The target was a ubiquitin-like domain-containing protein from Caenorhabditis japonica.

Target sequence: HMSNEVFFEVRRQKSHYYLDAEEHQTVMDLKRMLAGITKVHSADTMELWKLDEEGGKTQLLHDNAQLSECGYSAQNAKVSFGNFI

Starting minibinder sequence: MRELLEAEEERFMKIFYAIADGELSDEEREEFTRRFFRIYGRLSREERRRLLRRFVRVLRPIYRDIEETDDEEVRGQILSLLLFMERMLRRLQ

Predicted structure:
């Protein structure tokens, strides 16, 4: 069985949120999921950042980019890390 | 094998309750993420299905108990876990 899932742990301050998406989905799709979960943050004003293994921000993710274009790919249970402001 | 998985499942469920109570440290949360994905990656499709069904069954009443709380951060984190597990389960069916 091939998985097309990309798994994310996304942080805001001390809060951690978990998202499941597909490679072809966009950064805006992730923002909309976070907005729906958190209720108090708007997808339109949100900045989503890619994090390195040490938690440092490496790349601002642009709304129209597909997740595959940001360097994410479906892999068995591998989690990617993000941060939003 | 089954006994070890059940012990790990119980540990994960305790973490869900700790998040809901607002008592999980940053270190415990990072350990949860690493341990969950390490274990999940080693499971068969059927084992993943069983694990996710069990977690959804535990997370739903936890969310129901806190969905009206003013603590947006606790509520949002539990909701994200519930939706995350439900989405993963749907993709396995």

All structures were modelled, and every effect on binding described here rests on a computed interface score rather than an experiment.

## Mutant 1: Glu72 to His

Glu72, in the binder's fourth helix, lay against Val40 in a target loop. Its replacement with His was computed to be favorable, and this mutant became the working design. His72 touched the same valine, so the contacts did not explain the gain, although a largely uncharged ring may suit a nonpolar neighbor better than a carboxylate does.

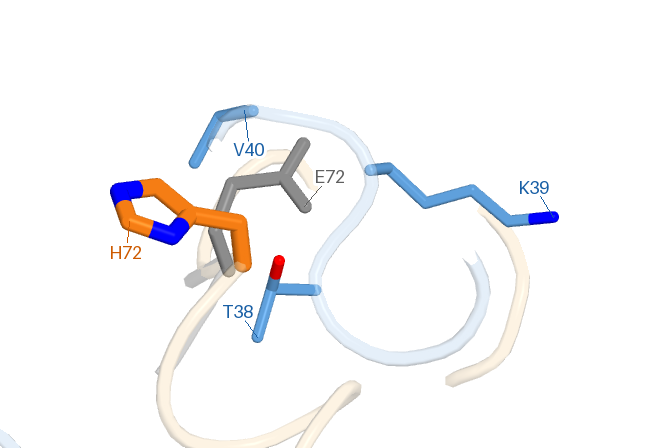
Glu72 to His beside target Thr38, Lys39 and Val40, with the old side chain gray, the new one orange and target residues blue. In every panel, a dashed line is a polar contact in that particular model; the text counts only contacts that most of the models share.

## Mutant 2: Arg29 to Glu

Arg29, in the binder's second helix, rested on His16 in a target strand. The predicted effect of Glu here was strongly negative. Glu29 still reached His16 and added packing and a hydrogen bond with target Tyr18, but it sat close to target Glu9, and repulsion between the two acids probably outweighed those additions. Farther away, binder Gly41 and Arg48 lost their hydrogen bonds to target Asn76.

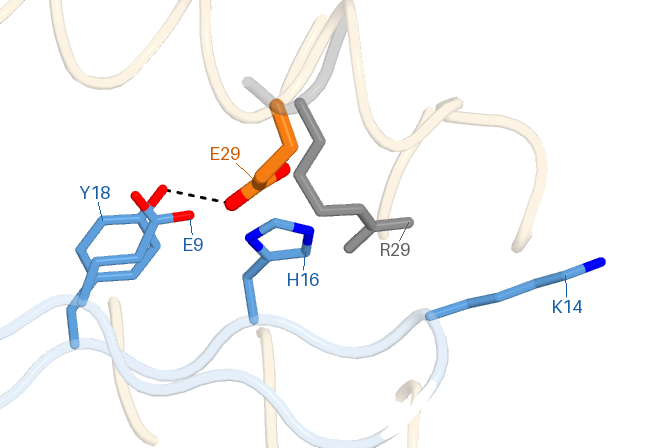
Arg29 to Glu, with target Glu9, Lys14, His16 and Tyr18.

## Mutant 3: Leu81 to Tyr

Binder Leu81, in the fourth helix, packed against the strand residue Tyr18 of the target. The Tyr mutant was far inferior to the working design by the score. Contact with Tyr18 remained, but both bonds to target Asn76 disappeared, as did the packing of binder Arg91 on target Glu22. A broad, rigid ring may have been hard to fit here without disturbing the rest of the interface.

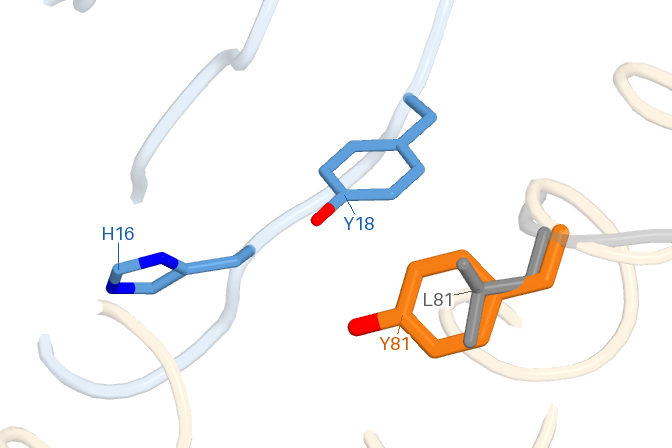
Leu81 to Tyr, shown with target His16 and Tyr18.

## Mutant 4: Leu81 to Ile

The same binder leucine, with its contact to target Tyr18, was next replaced by its isomer Ile. This was computed to be unfavorable, though less so than Tyr. Ile81 still met Tyr18, while binder Arg91 lost its salt bridge to target Glu22 and binder Gly41 its bond to target Asn76. Ile branches nearer the backbone than Leu, so shape may have mattered more than hydrophobicity.

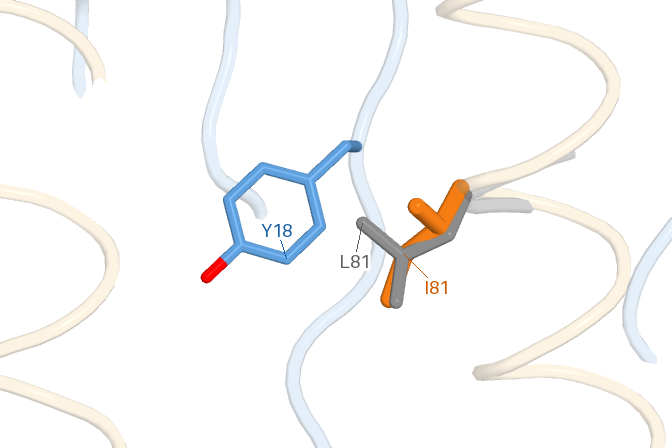
Leu81 to Ile next to target Tyr18.

## Mutant 5: Gln77 to Glu

From the fourth helix, binder Gln77 packed on target Ser15 and Tyr17 and hydrogen-bonded to the backbone of His16 between them. Replacement with Glu was predicted to be highly damaging. Glu77 kept the Ser15 contact and a backbone bond but no longer lay against Tyr17. A neutral amide can both donate and accept hydrogen bonds, and it probably suited this strand better than a charge that is costly to shield from water.

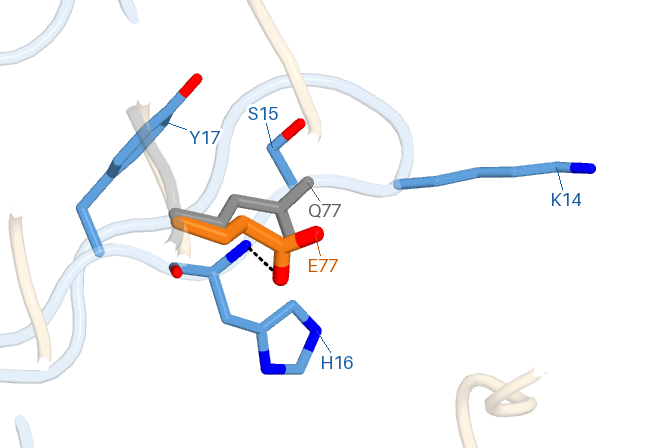
Gln77 to Glu alongside target Lys14, Ser15, His16 and Tyr17.

## Mutant 6: Thr33 to Ile

Thr33, in the binder's second helix, packed against and hydrogen-bonded to target Glu9 and Tyr18. Ile was predicted to be tolerated, with no clear gain, and the working design kept Thr. Ile33 gave up both hydrogen bonds but packed on Glu9, Tyr18, Val79 and Phe81 of the target, suggesting an even trade of polar for nonpolar contact. The bonds to target Asn76 vanished here too, so their loss alone was a poor guide to outcome.

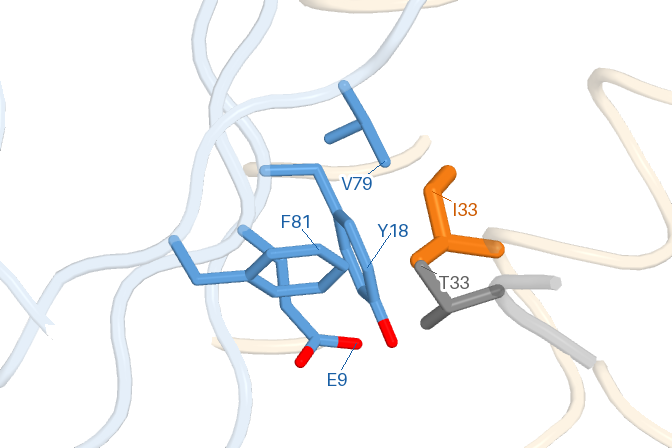
Thr33 to Ile among target Glu9, Tyr18, Val79 and Phe81.

## Mutant 7: Glu30 to Asn

Binder Glu30, in the second helix, only grazed Arg11 on a target strand. With Asn in its place, the predicted effect was negative. Asn30 made marginal contact with target Arg11 and His16. Opposite charges attract even without close packing, so the neutral amide may have forfeited a useful pull toward the arginine.

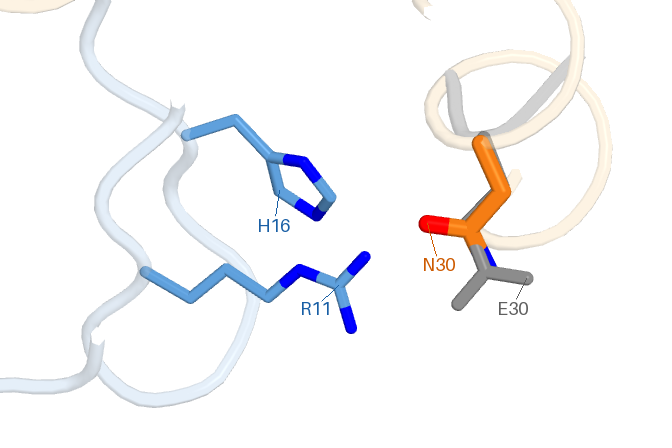
Glu30 to Asn near target Arg11 and His16.

## Mutant 8: Phe84 to Tyr

Phe84, in the binder's fourth helix, lay across target Phe7, Tyr18, Leu19 and Asp20. Adding a hydroxyl by replacement with Tyr was computed to be very unfavorable. Tyr84 lost Tyr18, and binder Arg91 lost its salt bridge to Asp20; new contacts from binder Arg29 and Ser80 did not compensate. The site probably lacked room or a bonding partner for the hydroxyl.

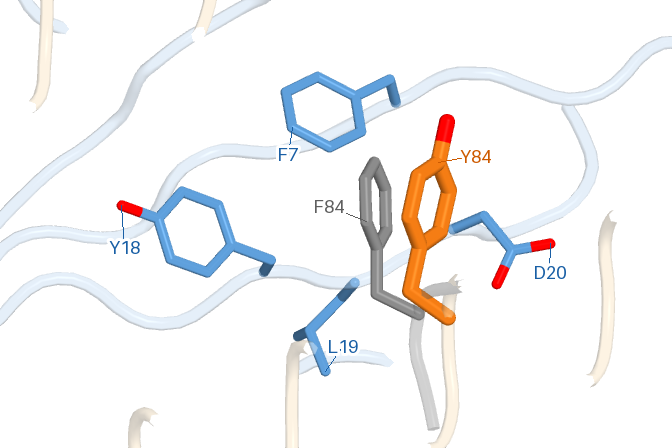
Phe84 to Tyr against target Phe7, Tyr18, Leu19 and Asp20.

## Mutant 9: Leu81 to Arg

Binder Leu81, which rested on target Tyr18, was replaced with Arg. By the score, the mutant was about level with the working design, and Leu was retained. Arg81 packed on Tyr18 and hydrogen-bonded to the backbone of target His16, while binder Arg29 gained contacts with target Lys14. Like Leu, and unlike Ile or Tyr, Arg has neither a branch beside the backbone nor a ring, which may have let it fit.

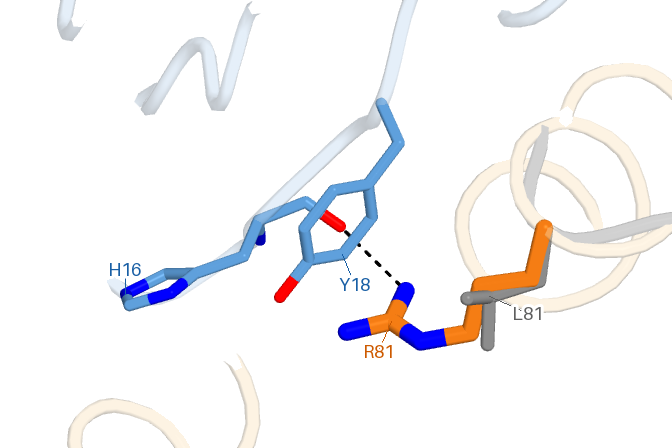
Leu81 to Arg, with target His16 and Tyr18.

## Mutant 10: Glu30 to Met

Met was substituted for binder Glu30, at the fringe of target Arg11. The mutant was inferior by the score. Met30 merely brushed target Arg11 and His16. A polar and a nonpolar replacement had now fared alike, which pointed to their shared loss of negative charge as the likely cause.

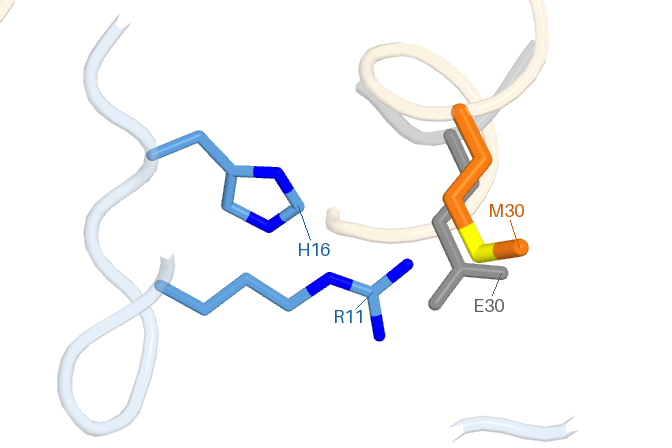
Glu30 to Met beside target Arg11 and His16.

## Mutant 11: Ser80 to Pro

Ser80, in the binder's fourth helix, nestled against target Tyr17 and Ile37 and hydrogen-bonded to the backbone of Tyr18. Pro was predicted to be severely damaging. The binder shifted on the target, leaving Pro80 against His16 and Tyr18 without the backbone bond, and binder Phe32 and Thr33 lost their respective packing and hydrogen bond with Tyr18. Proline has no hydroxyl and tends to kink helices, and either property could have contributed.

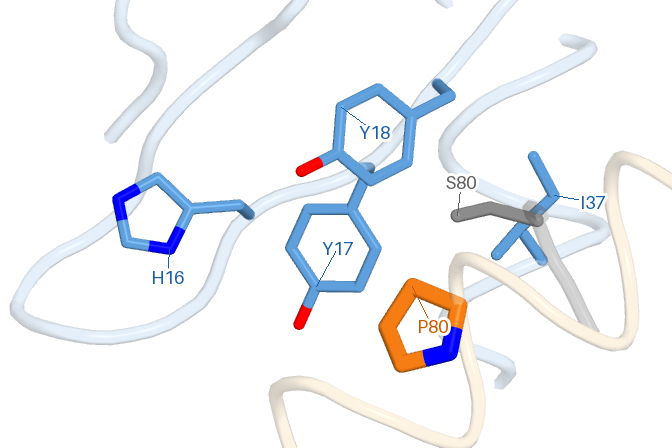
Ser80 to Pro, with target His16, Tyr17, Tyr18 and Ile37.

## Mutant 12: Glu73 to Gln

Binder Glu73, in the fourth helix, made only glancing contact with target Gln13, Ser15 and Tyr17. Its replacement with the corresponding amide, Gln, was computed to be unfavorable. Gln73 skimmed the same residues, so local contacts offered no explanation. The charge may have mattered at longer range or within the binder itself.

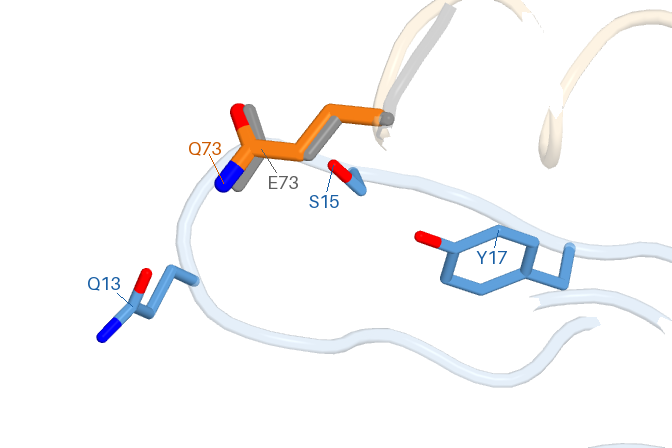
Glu73 to Gln near target Gln13, Ser15 and Tyr17.

## Mutant 13: Phe32 to Tyr

Phe32, in the binder's second helix, packed on target Tyr18. For Tyr at this position, the predicted effect was negative. Tyr32 preserved the packing and even added a hydrogen bond to Tyr18. That bond may not have repaid the cost of taking the hydroxyl out of water.

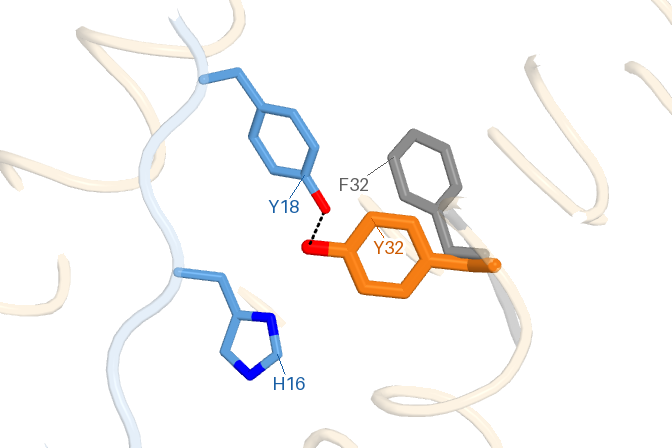
Phe32 to Tyr, shown with target His16 and Tyr18.

## Mutant 14: Phe37 to Val

Binder Phe37 reached from the second helix to target Phe7 and the loop residues Ala77 and Val79. The Val mutant was markedly inferior by the score. Val37 touched only Val79, and binder Thr33 no longer packed on target Glu9. The short side chain probably left unfilled a nonpolar space that the ring had spanned.

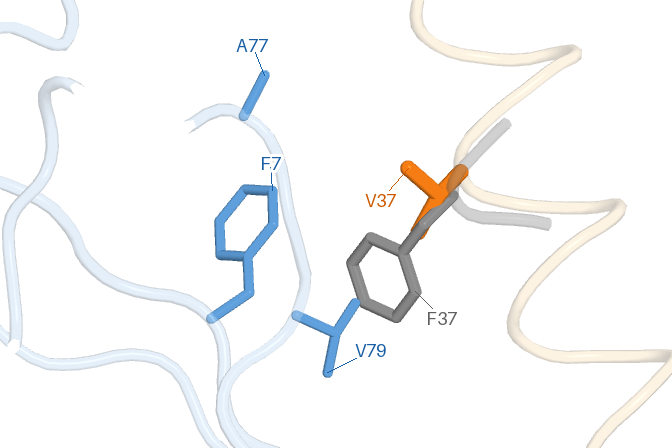
Phe37 to Val facing target Phe7, Ala77 and Val79.

## Mutant 15: Glu73 to Asp

Binder Glu73, loosely adjacent to target Gln13, Ser15 and Tyr17, was shortened to Asp. This was predicted to be tolerated, with essentially no change, and Glu stayed in the working design. Asp73 grazed only Ser15 and Tyr17. Together with the Gln mutant, this suggested that negative charge mattered more here than reach.

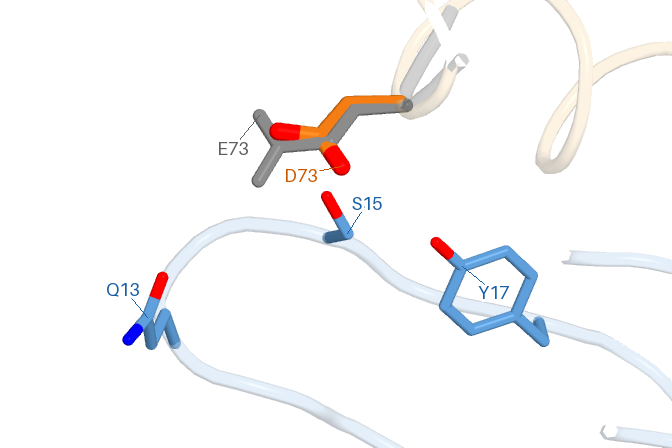
Glu73 to Asp, with target Gln13, Ser15 and Tyr17.

## Mutant 16: Tyr40 to Trp

Tyr40, in the binder's second helix, leaned on target Phe7. Enlarging it to Trp was computed to be unfavorable. Trp40 found no partner beyond Phe7, and neighboring Gly41, along with binder Arg48, lost its bond to target Asn76. The extra bulk apparently bought nothing, though the contacts gave no clear cause for the decline.

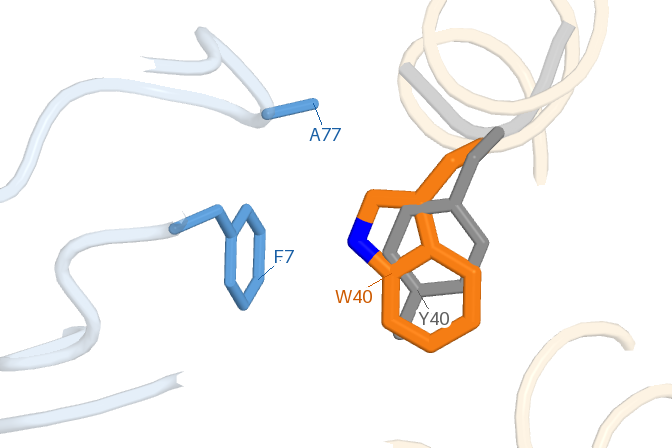
Tyr40 to Trp beside target Phe7 and Ala77.

## Mutant 17: Arg29 to Lys

Binder Arg29, lying against target His16, was replaced with Lys. The replacement was predicted to be advantageous and joined His72 in the working design. Lys29 retained His16 and hydrogen-bonded to the backbone of target Lys14. Binder Asp26 now packed on Lys14 and bonded to His16, and binder Arg87 bonded to the backbone of target Asp20. Unlike Glu, Lys preserved the positive charge near target Glu9, and its slimmer tip may have let the helix settle closer.

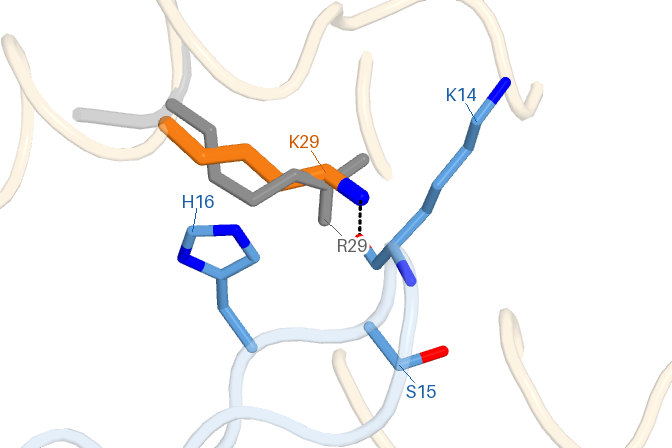
Arg29 to Lys alongside target Lys14, Ser15 and His16.

## Mutant 18: Leu79 to Tyr

Leu79, in the binder's fourth helix, packed against Ile37 in a target helix. Relative to the new working design, the predicted effect of Tyr was negative. Tyr79 still touched Ile37, but binder Met88 lost its packing and backbone bond with target Asp20, and binder Arg87 exchanged its bond to the Asp20 backbone for a salt bridge. The larger ring may have nudged the binder helix out of place.

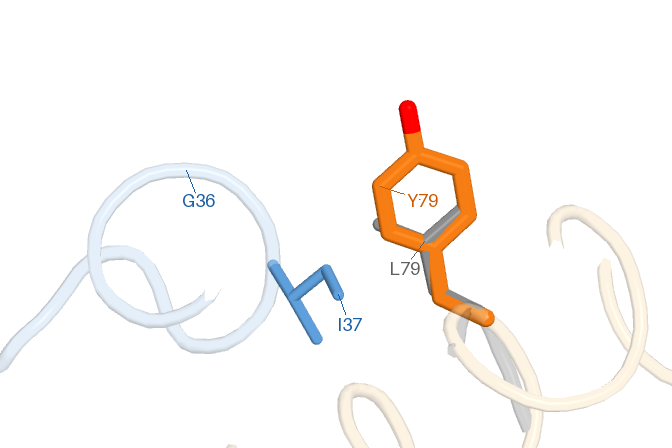
Leu79 to Tyr next to target Gly36 and Ile37.

## Mutant 19: Gln77 to Phe

Phe replaced binder Gln77, which contacted target Ser15, Tyr17 and the His16 backbone. This was computed to be strongly unfavorable. Phe77 packed instead on His16 and Tyr18 and could make no side-chain hydrogen bond. Binder Asp26 lost its bond to His16, and binder Arg87 and Met88 lost their backbone-mediated bonds with target Asp20. Both Glu and Phe had abandoned Tyr17, suggesting that the neutral amide was particularly well matched to this strand.

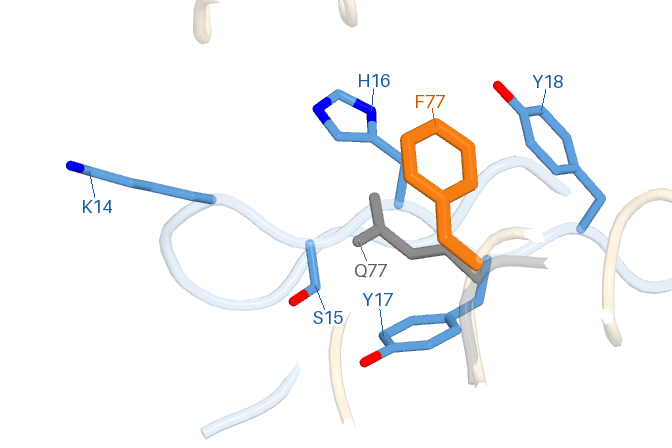
Gln77 to Phe, with target Lys14, Ser15, His16, Tyr17 and Tyr18.

## Final design and target preferences

The best design overall carried Glu72 to His and Arg29 to Lys. It was far superior to the starting design by the score, and its interface was modelled with confidence.

Final sequence: MRELLEAEEERFMKIFYAIADGELSDEEKEEFTRRFFRIYGRLSREERRRLLRRFVRVLRPIYRDIEETDDHEVRGQILSLLLFMERMLRRLQ

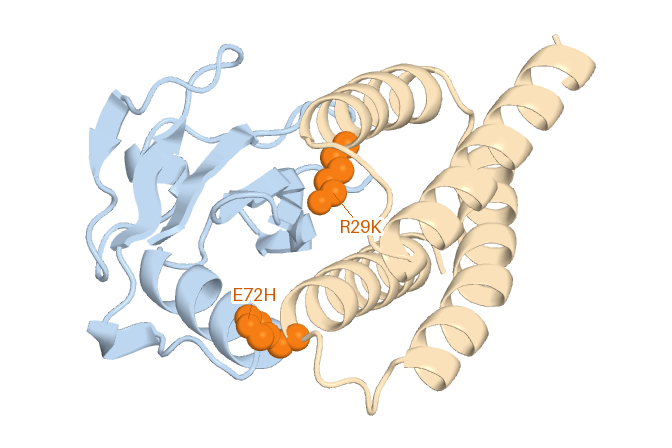
The final complex, with the target pale blue, the binder pale orange and the side chains that differ from the start as orange spheres.

The predictions favored a binder whose second and fourth helices covered the target's strand surface around Phe7 and Tyr18. Binder positions 32, 37 and 84 did best with Phe, whereas adding a hydroxyl at 32 or 84, or shrinking 37, was unfavorable. Position 81 accepted Leu or Arg but not Ile or Tyr, and position 33 accepted Thr or Ile. Larger rings in place of Tyr40 or the aliphatic Leu79 were disfavored.

Along target residues 14 to 18, the predictions favored side chains that hydrogen-bonded to the backbone: Lys at binder position 29, the neutral Gln at 77 and the small Ser at 80. At the margins they favored an acid at 30, which formed a salt bridge with target Arg11 in the final model, an acid at 73, and His over Glu at 72. Binder Arg91 paired with target Glu5, Asp20 and Glu22, although it was never varied. The replacements most strongly disfavored were an acid at 29 near target Glu9, Glu or Phe at 77, Pro at 80, Tyr at 81 or 84, and Val at 37.